What a nanobody needs to hold the Asp7 face of an actinomycete plasmid stabilization protein

Asp7 is the residue I would look at first on this target. It is an acid on a helix, right after a strand (Thr2 to Leu5) that offers mostly greasy side chains and open backbone. Around it lie a hydrophobic patch (Val10, Leu13, Leu32, Leu35, Val39), an acidic stretch (Asp33, Asp36, Asp40) and a basic pair (Arg17, Arg21). The target is a plasmid stabilization protein from Actinomycetes, and the binder is a nanobody of 122 residues. Everything here, structures and binding effects alike, was computed; nothing was measured at the bench.

Target sequence: MTVRLTDLAVRDLTEARDHYRAIGEGLESQLLDQLDRVVDRLITFPKGAPPVDGFPGVRRARMRQFPYGVFYRLDGDDILILRVVHTRRDAPELG

Starting nanobody: QVQLQESGGGLVQAGGSLRLSCAASGTIHKFQAMGWYRQAPGKEREFVATINSGGSTNYADSVKGRFTISRDNAKNTVYLQMNSLKPEDTAVYYCAVLWLSASGPGSAVFYWGQGTQVTVSS

In silico complex, binder last:
Amino acid sequence: MTVRLTDLAVRDLTEARDHYRAIGEGLESQLLDQLDRVVDRLITFPKGAPPVDGFPGVRRARMRQFPYGVFYRLDGDDILILRVVHTRRDAPELG
Amino acid sequence: QVQLQESGGGLVQAGGSLRLSCAASGTIHKFQAMGWYRQAPGKEREFVATINSGGSTNYADSVKGRFTISRDNAKNTVYLQMNSLKPEDTAVYYCAVLWLSASGPGSAVFYWGQGTQVTVSS
């Protein structure tokens, strides 16, 4: 099982990384570590996160310690991360 | 945050072999891959090979069958074994850390190394 990111998800994560890099030391590293934990959970339990109403096949996993939802779908044996969006702004463009 | 140190470049005769190494200082995450890019004089930097944390590899068509990428997770190091070298392989080779993008490896480099020169003489 492989995890891949859309161009929009890469942009989302780059913006989040740059945001926390500017706030303080260690926060960028902690953000990336928490994304790793989400990825591990998705690989282990691909259908464990709740479906997203109005977006068939899309699920949302929460990132711990940071206010982001990880929107993804299953694509064969792969997990495709579609967006990583701040939880108060949970109306993302999913493509 | 991640520093990349390439080594193993040099001058080699056509048909010869070189092995490049790239040691990373810092954490390489599961949503990241390591890889090699190259840039010949007057040309754009181009993708060579990637390897993800699970060991899955990808190669540019121009190097398939001649180059092999591998990694040692314990040493946080990636290698590029280059066999059957051609003068067209002459370039500066860059180690990279990249996102595992669905669009392909070239659009999502996270960190670049400083590069190591490979020169293949005819």

Binder residues are numbered straight along the chain, not by an antibody scheme. In the starting model, CDR1 put His29, Lys30 and Phe31 against the helix carrying Leu32 and Asp36. CDR3 put Trp99 into the greasy patch, paired backbone with Leu5, and pointed Ser101 and Ser103 at Asp7. "The reference" below means the best design at that point, beginning with this one.

The first variant changed Phe31 to Leu, in CDR1. The phenylalanine had been lying against Leu32, Leu35 and Asp36 of the target. In the Phe31 to Leu variant, recognition of the target was predicted to be greatly improved over the reference, so the change was kept. Leu31 now met Val3, Leu5, Leu35 and Val39, and the binder's Trp99 also reached Leu5. A likely reason is that a smaller aliphatic side chain suited this aliphatic pocket better than an aromatic ring beside an acid.

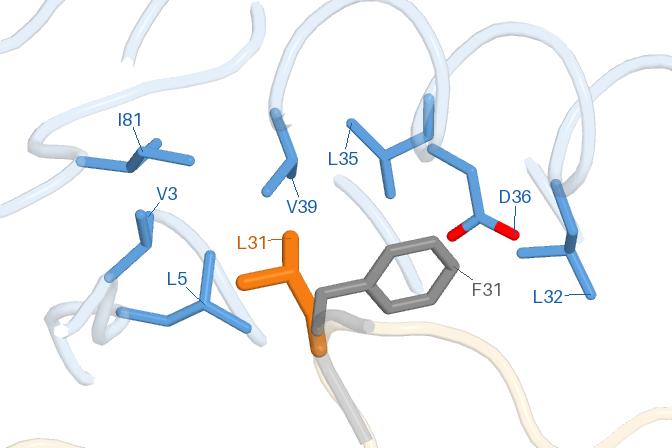
Phe31 to Leu, with the old side chain in gray, the new one in orange and target residues including Leu5, Leu35 and Val39 in blue. The close-ups each come from a single predicted structure, whose polar contacts are dashed; some don't hold up in repeat predictions, and the text doesn't count them.

Next came Lys30 to His, one position earlier in CDR1. Lys30 bonded to Asp36 through its backbone, touched Asp36 and Val39, and formed a salt bridge with Asp40. Lys30 to His and its modelled consequence for complex formation with the target: a loss, so the lysine stayed. His30 kept the backbone bond, but had only a hydrogen bond to Asp40 where the salt bridge had been. Histidine is mostly uncharged at neutral pH, which probably made it a weaker partner for an acid.

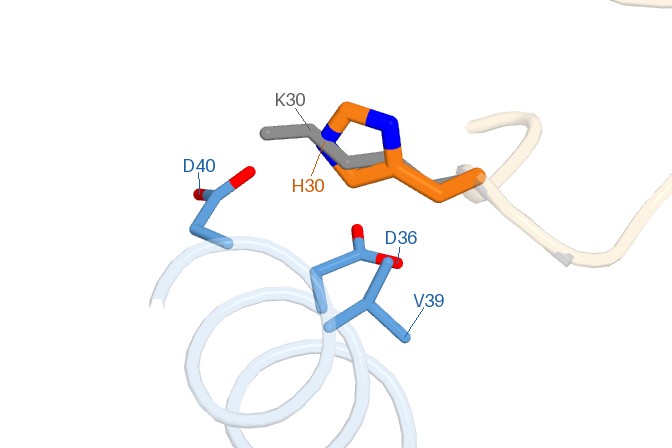
Lys30 to His beside Asp36, Val39 and Asp40 of the target.

The next variant made two changes, His29 to Tyr in CDR1 and Phe110 to Val late in CDR3. His29 had touched Leu32, Asp33 and Asp36, with a hydrogen bond to Asp36; Phe110 had rested on Arg17. For the pair, the predicted binding affinity improved, and both changes were carried forward. Tyr29 kept the three neighbors without the hydrogen bond, Val110 had only slight contact with Arg17, and Leu31 gained Ile81. The tyrosine ring may have covered Leu32 better, but the two changes were never separated, so neither earns the credit.

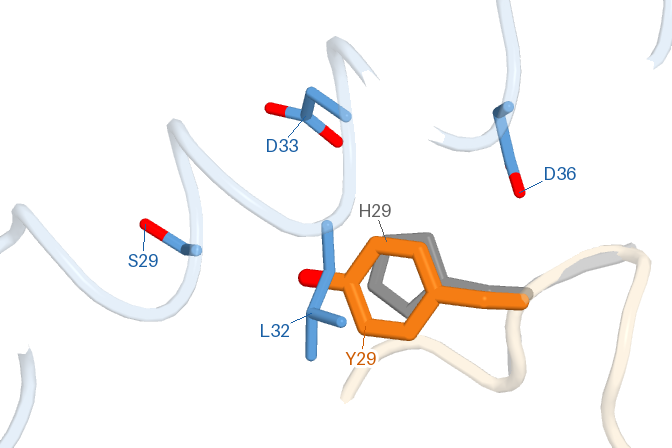
His29 to Tyr near Ser29, Leu32, Asp33 and Asp36 of the target.

Three CDR3 changes followed together: Ser101 to Met, Ser103 to Tyr and Val110 to Asn. Both serines had been hydrogen bonded to Asp7, while Val110 only grazed Arg17. The affinity flag for this triple variant, as computed, pointed steeply down, and the reference was unchanged. Met101 made only faint contact with Leu5 and Val10, Tyr103 hardly met Leu80, and Asn110 did no more than the valine. Both bonds to Asp7 were gone, which probably hurt, though the share of each change is unknown.

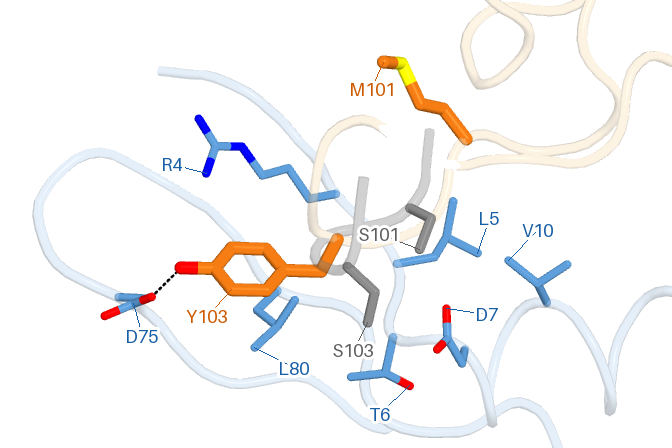
Ser101 to Met and Ser103 to Tyr, with Asp7, Val10 and Leu80 among the target residues drawn.

The same two serines were then changed to smaller or similar residues, Ser101 to Gly and Ser103 to Thr. As before, each serine started with a hydrogen bond to Asp7. The complex formed by the target and this double variant was predicted to be much looser than with the reference, so the serines remained. Gly101 had little contact, Thr103 had no lasting one, and the whole binder settled differently, with Trp99 giving up Leu5 and Val10 for Arg17. Glycine has no side chain to offer Asp7, but the shift makes it hard to blame one change.

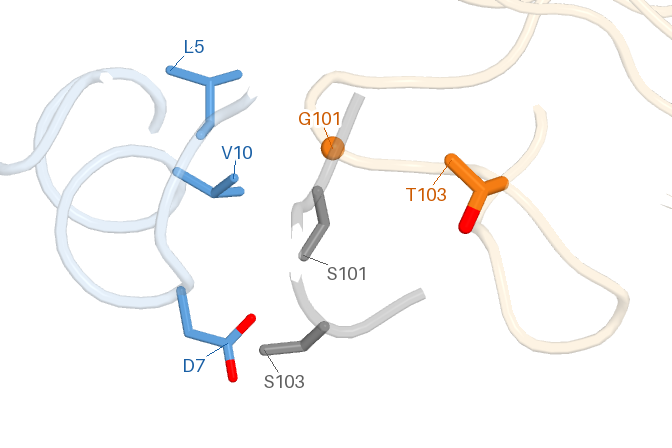
Ser101 to Gly and Ser103 to Thr near Leu5, Asp7 and Val10 of the target.

Another CDR3 triple came next: Leu100 to Val, Pro105 to Ser and Val110 to Asp. Leu100 had shared a backbone to backbone hydrogen bond with Leu5, Pro105 had no steady contact, and Val110 only brushed Arg17. In this variant, recognition of the target was predicted to be improved over the reference, and all three changes were adopted. Asp110 formed salt bridges with Arg17 and Arg21, Ser105 came near Asp7, and Trp99 gained Thr14. On the debit side, Val100 lost the backbone bond and Lys30 sat near the like charge of Arg37. Opposite charges at position 110 are a tempting explanation, but this variant alone cannot prove it.

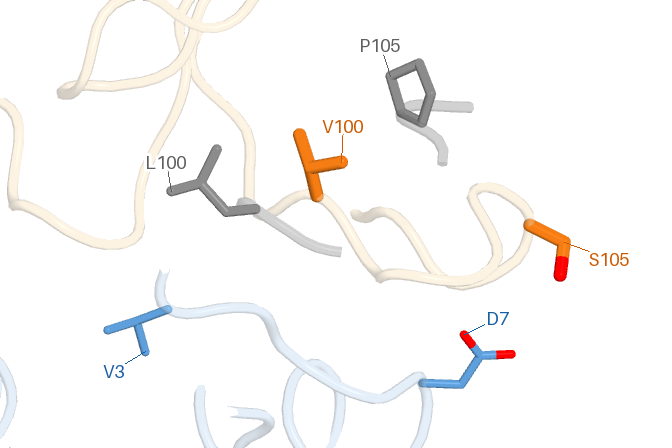
Leu100 to Val and Pro105 to Ser, with Val3 and Asp7 of the target drawn.

Ser103 to Thr was then tried by itself. In the reference, Ser103 was hydrogen bonded to Asp7. Ser103 to Thr and its expected consequence for complex formation: a loss, and serine was retained. Thr103 still touched Asp7, but without the hydrogen bond, and Trp99 lost Thr14 and Leu32. Threonine also carries a hydroxyl, so its extra bulk may have been the problem.

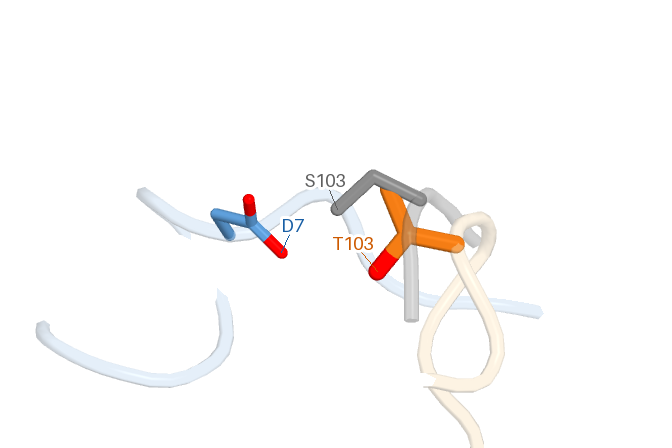
Ser103 to Thr beside Asp7 of the target.

The next variant returned position 31 to the starting residue, Leu31 to Phe, now within the improved binder. Leu31 had been in contact with Val3, Leu5, Leu35 and Val39. For this variant, the predicted binding affinity declined sharply, and leucine stayed. Phe31 met Leu32, Leu35, Asp36 and Val39, giving up Val3 and Leu5. Lys30 even gained a salt bridge with Asp36, which evidently did not make up for it in the model. The size and shape of the aromatic ring again seem the likeliest culprit.

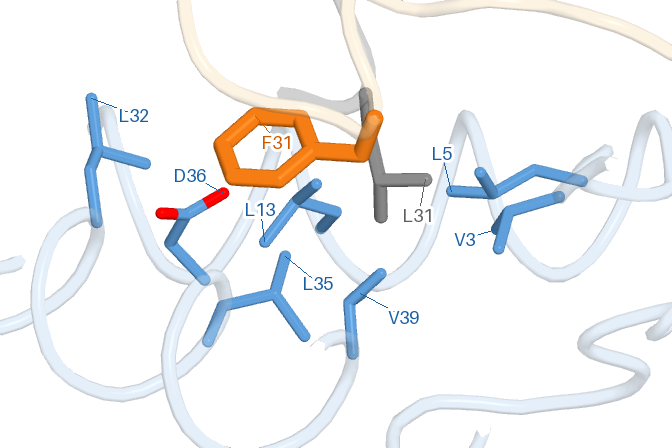
Leu31 to Phe among target residues including Val3, Leu5, Leu35 and Val39.

Two CDR3 changes were paired next, Ser103 to Ala and Gly106 to Arg. Ser103 held its hydrogen bond to Asp7, and Gly106 lightly touched Asp7 and Val10. The computed affinity flag for the pair went strongly down, so neither was kept. Ala103 only skimmed Leu5, Arg106 found no steady partner, and Ser101 lost its own bond to Asp7. Alanine cannot hydrogen bond through its side chain, which fits the result, but the arginine may have contributed too.

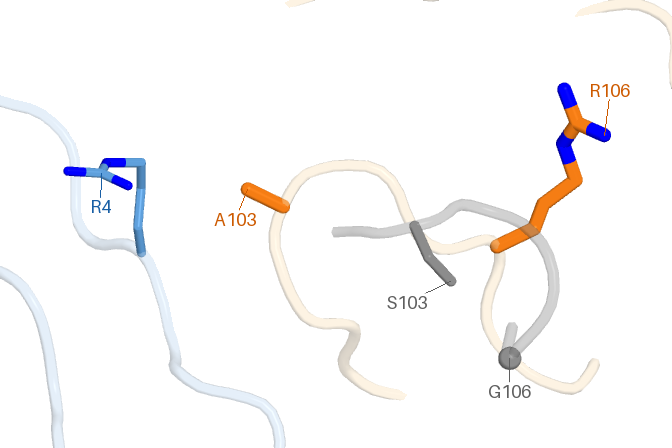
Ser103 to Ala and Gly106 to Arg near Arg4 of the target, with the old binder laid onto the new pose.

Then came three changes across two loops: Tyr29 to Arg in CDR1, with Ala102 to Phe and Gly106 to Pro in CDR3. Tyr29 had covered Leu32, Asp33 and Asp36, Ala102 had paired backbone with Leu5, and Gly106 had slight contact with Asp7 and Val10. The complex with this variant was predicted to be far looser than with the reference, which stood. Arg29 did form salt bridges with Asp33 and Asp36. Phe102 and Pro106, however, had no steady contact, and the Leu5 backbone bond and the Ser101 bond to Asp7 both vanished. Those losses probably outweighed the new charge pairs, though the three changes cannot be told apart.

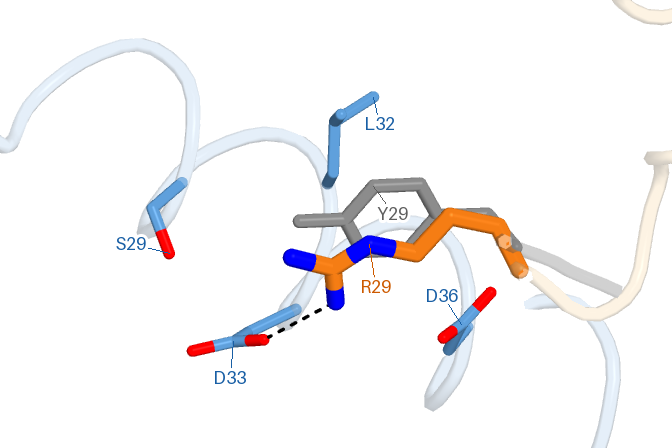
Tyr29 to Arg near Ser29, Leu32, Asp33 and Asp36 of the target.

Ser103 to Gly was the next single change, removing the side chain that was hydrogen bonded to Asp7. In this variant, recognition of the target was predicted to be poorer than in the reference, and serine stayed. Gly103 made no steady contact, Ser101 also lost its bond to Asp7, and Trp99 lost Leu35. The simplest inference is that Asp7 was left without its polar partners.

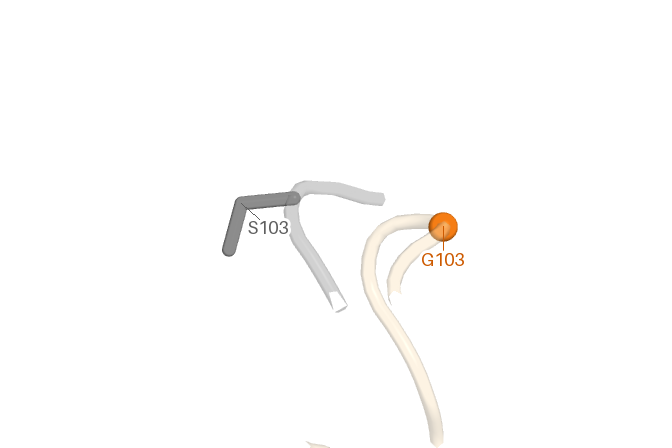
Ser103 to Gly, with the old binder laid onto the new pose and no target residue close enough to be drawn.

Leu31 to Phe was then combined with Ser101 to Gly. Leu31 lay against Val3, Leu5, Leu35 and Val39, and Ser101 both touched and hydrogen bonded to Asp7. The pair and its modelled consequence for complex formation: a large loss, with the reference kept. Phe31 moved to Leu13, Leu32, Leu35 and Asp36, Gly101 had only marginal contact, and the binder shifted on the surface. Since Leu31 to Phe had done as badly alone, the ring could account for much of this; the glycine's part stays open.

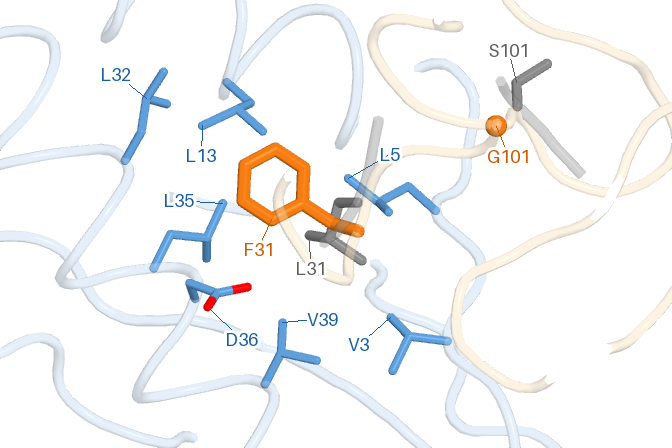
Leu31 to Phe and Ser101 to Gly, with Val3, Leu5, Leu13 and Asp36 among the target residues drawn.

Position 31 was also given a charge, Leu31 to Arg, together with Asn52 to His in CDR2. Leu31 had its usual four greasy neighbors, and Asn52 only grazed Thr2. For this variant, the predicted binding affinity fell heavily, and both changes were dropped. Arg31 formed salt bridges with Asp36 and Asp40 but kept only Val39 of the old neighbors, and His52 touched nothing steadily. Burying the greasy patch probably mattered more than the added charge pairs, with the caveat that histidine came along.

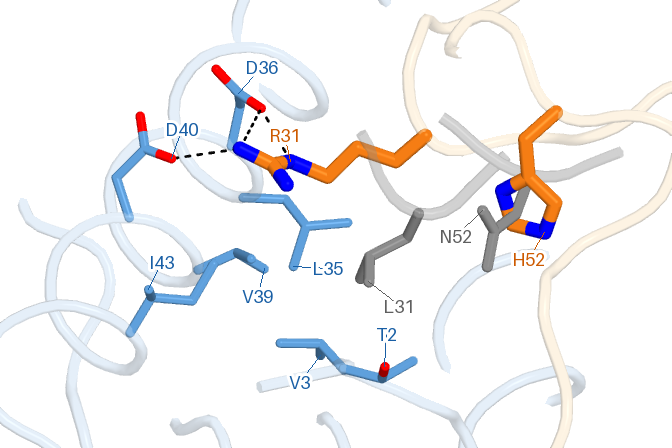
Leu31 to Arg and Asn52 to His, with Thr2, Val3, Asp36 and Asp40 among the target residues drawn.

Ser103 to Lys offered Asp7 a positive charge in place of the serine's hydrogen bond. The computed affinity flag for this variant read down, so serine remained. Lys103 did form a salt bridge with Asp7, but Trp99 lost Thr14 and Leu35. A long side chain may simply have suited this spot less well than a compact one, even with the right charge.

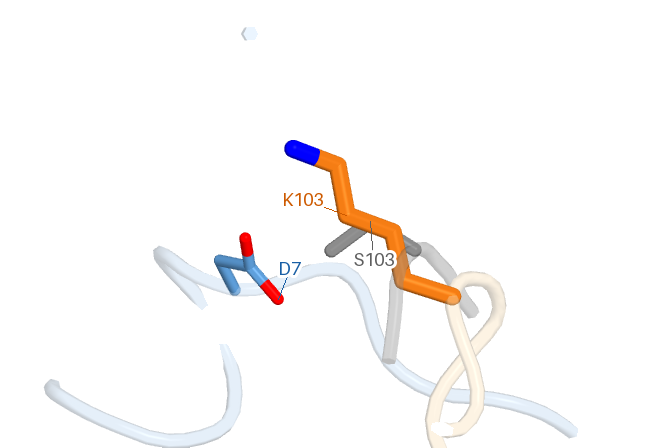
Ser103 to Lys beside Asp7 of the target.

Asn52 to Thr and Asp110 to Gln were tried together. Asn52 barely met Thr2, while Asp110 held salt bridges with Arg17 and Arg21. The complex with this variant was predicted to be about as tight as with the reference, which was left as it was. Thr52 had no steady contact, Gln110 only skimmed the two arginines, and Tyr111 lost its hydrogen bond to Arg21. Lys30 gained a salt bridge with Asp36, which might have offset the lost charge pairs.

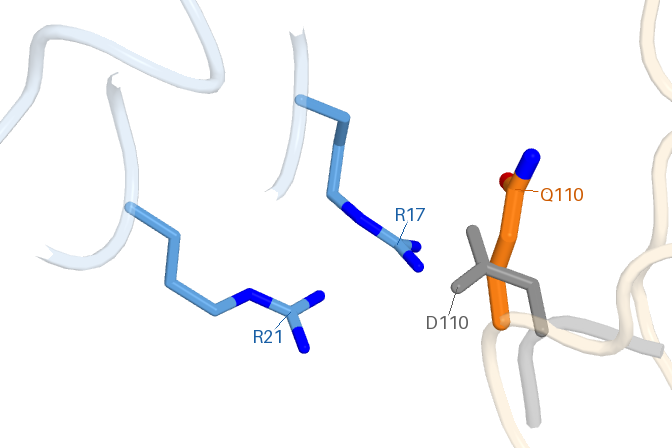
Asp110 to Gln near Arg17 and Arg21 of the target.

Asn52 to Thr was also tested alone, again starting from a side chain with only faint contact with Thr2. In this variant, recognition of the target was predicted to be about equal to that of the reference, and the change was not carried forward. Thr52 touched nothing steadily, while Ser105 gained a hydrogen bond to Asp7. A position so lightly engaged had little to lose.

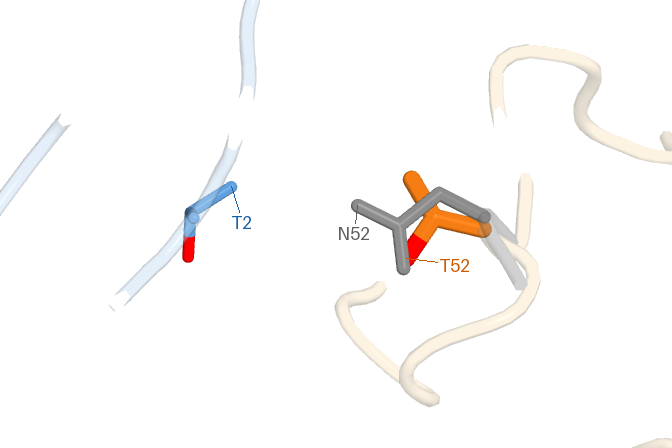
Asn52 to Thr near Thr2 of the target.

The overall best was therefore the design with Tyr29, Leu31, Val100, Ser105 and Asp110, predicted to bind far better than the starting nanobody.

Final nanobody: QVQLQESGGGLVQAGGSLRLSCAASGTIYKLQAMGWYRQAPGKEREFVATINSGGSTNYADSVKGRFTISRDNAKNTVYLQMNSLKPEDTAVYYCAVLWVSASGSGSAVDYWGQGTQVTVSS

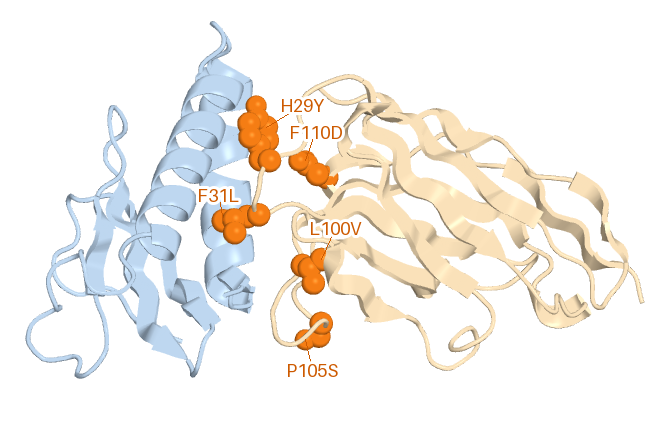
The whole final complex, with the target in pale blue, the binder in pale orange and the side chains that differ from the start as orange spheres.

So what does this target want? The predictions favor a medium aliphatic side chain at position 31, against Val3, Leu5, Leu35 and Val39. This is the clearest lesson: phenylalanine was much worse in both directions of the swap, and arginine failed too, though in company. Keep Trp99 in the neighboring greasy patch; it was never changed, so its value is inferred from its contacts alone. At position 30, keep a lysine facing Asp36 and Asp40, since histidine did worse.

Opposite Asp7, keep serine at 103. Threonine, glycine and lysine each lost ground alone, so neither a hydroxyl nor a positive charge was enough by itself. Serine at 101 looks worth keeping as well, but it was only ever changed alongside something else. The same doubt covers tyrosine at 29, which arrived with another change, and the backbone pairing of Ala102 with Leu5. Aspartate at 110 suits Arg17 and Arg21 on paper, yet glutamine with Thr52 scored no differently, so those salt bridges look optional. Position 52 seems free to vary. Above all, avoid trading greasy contact or a compact serine for a new salt bridge: in these models, added charge pairs did not rescue a poor fit.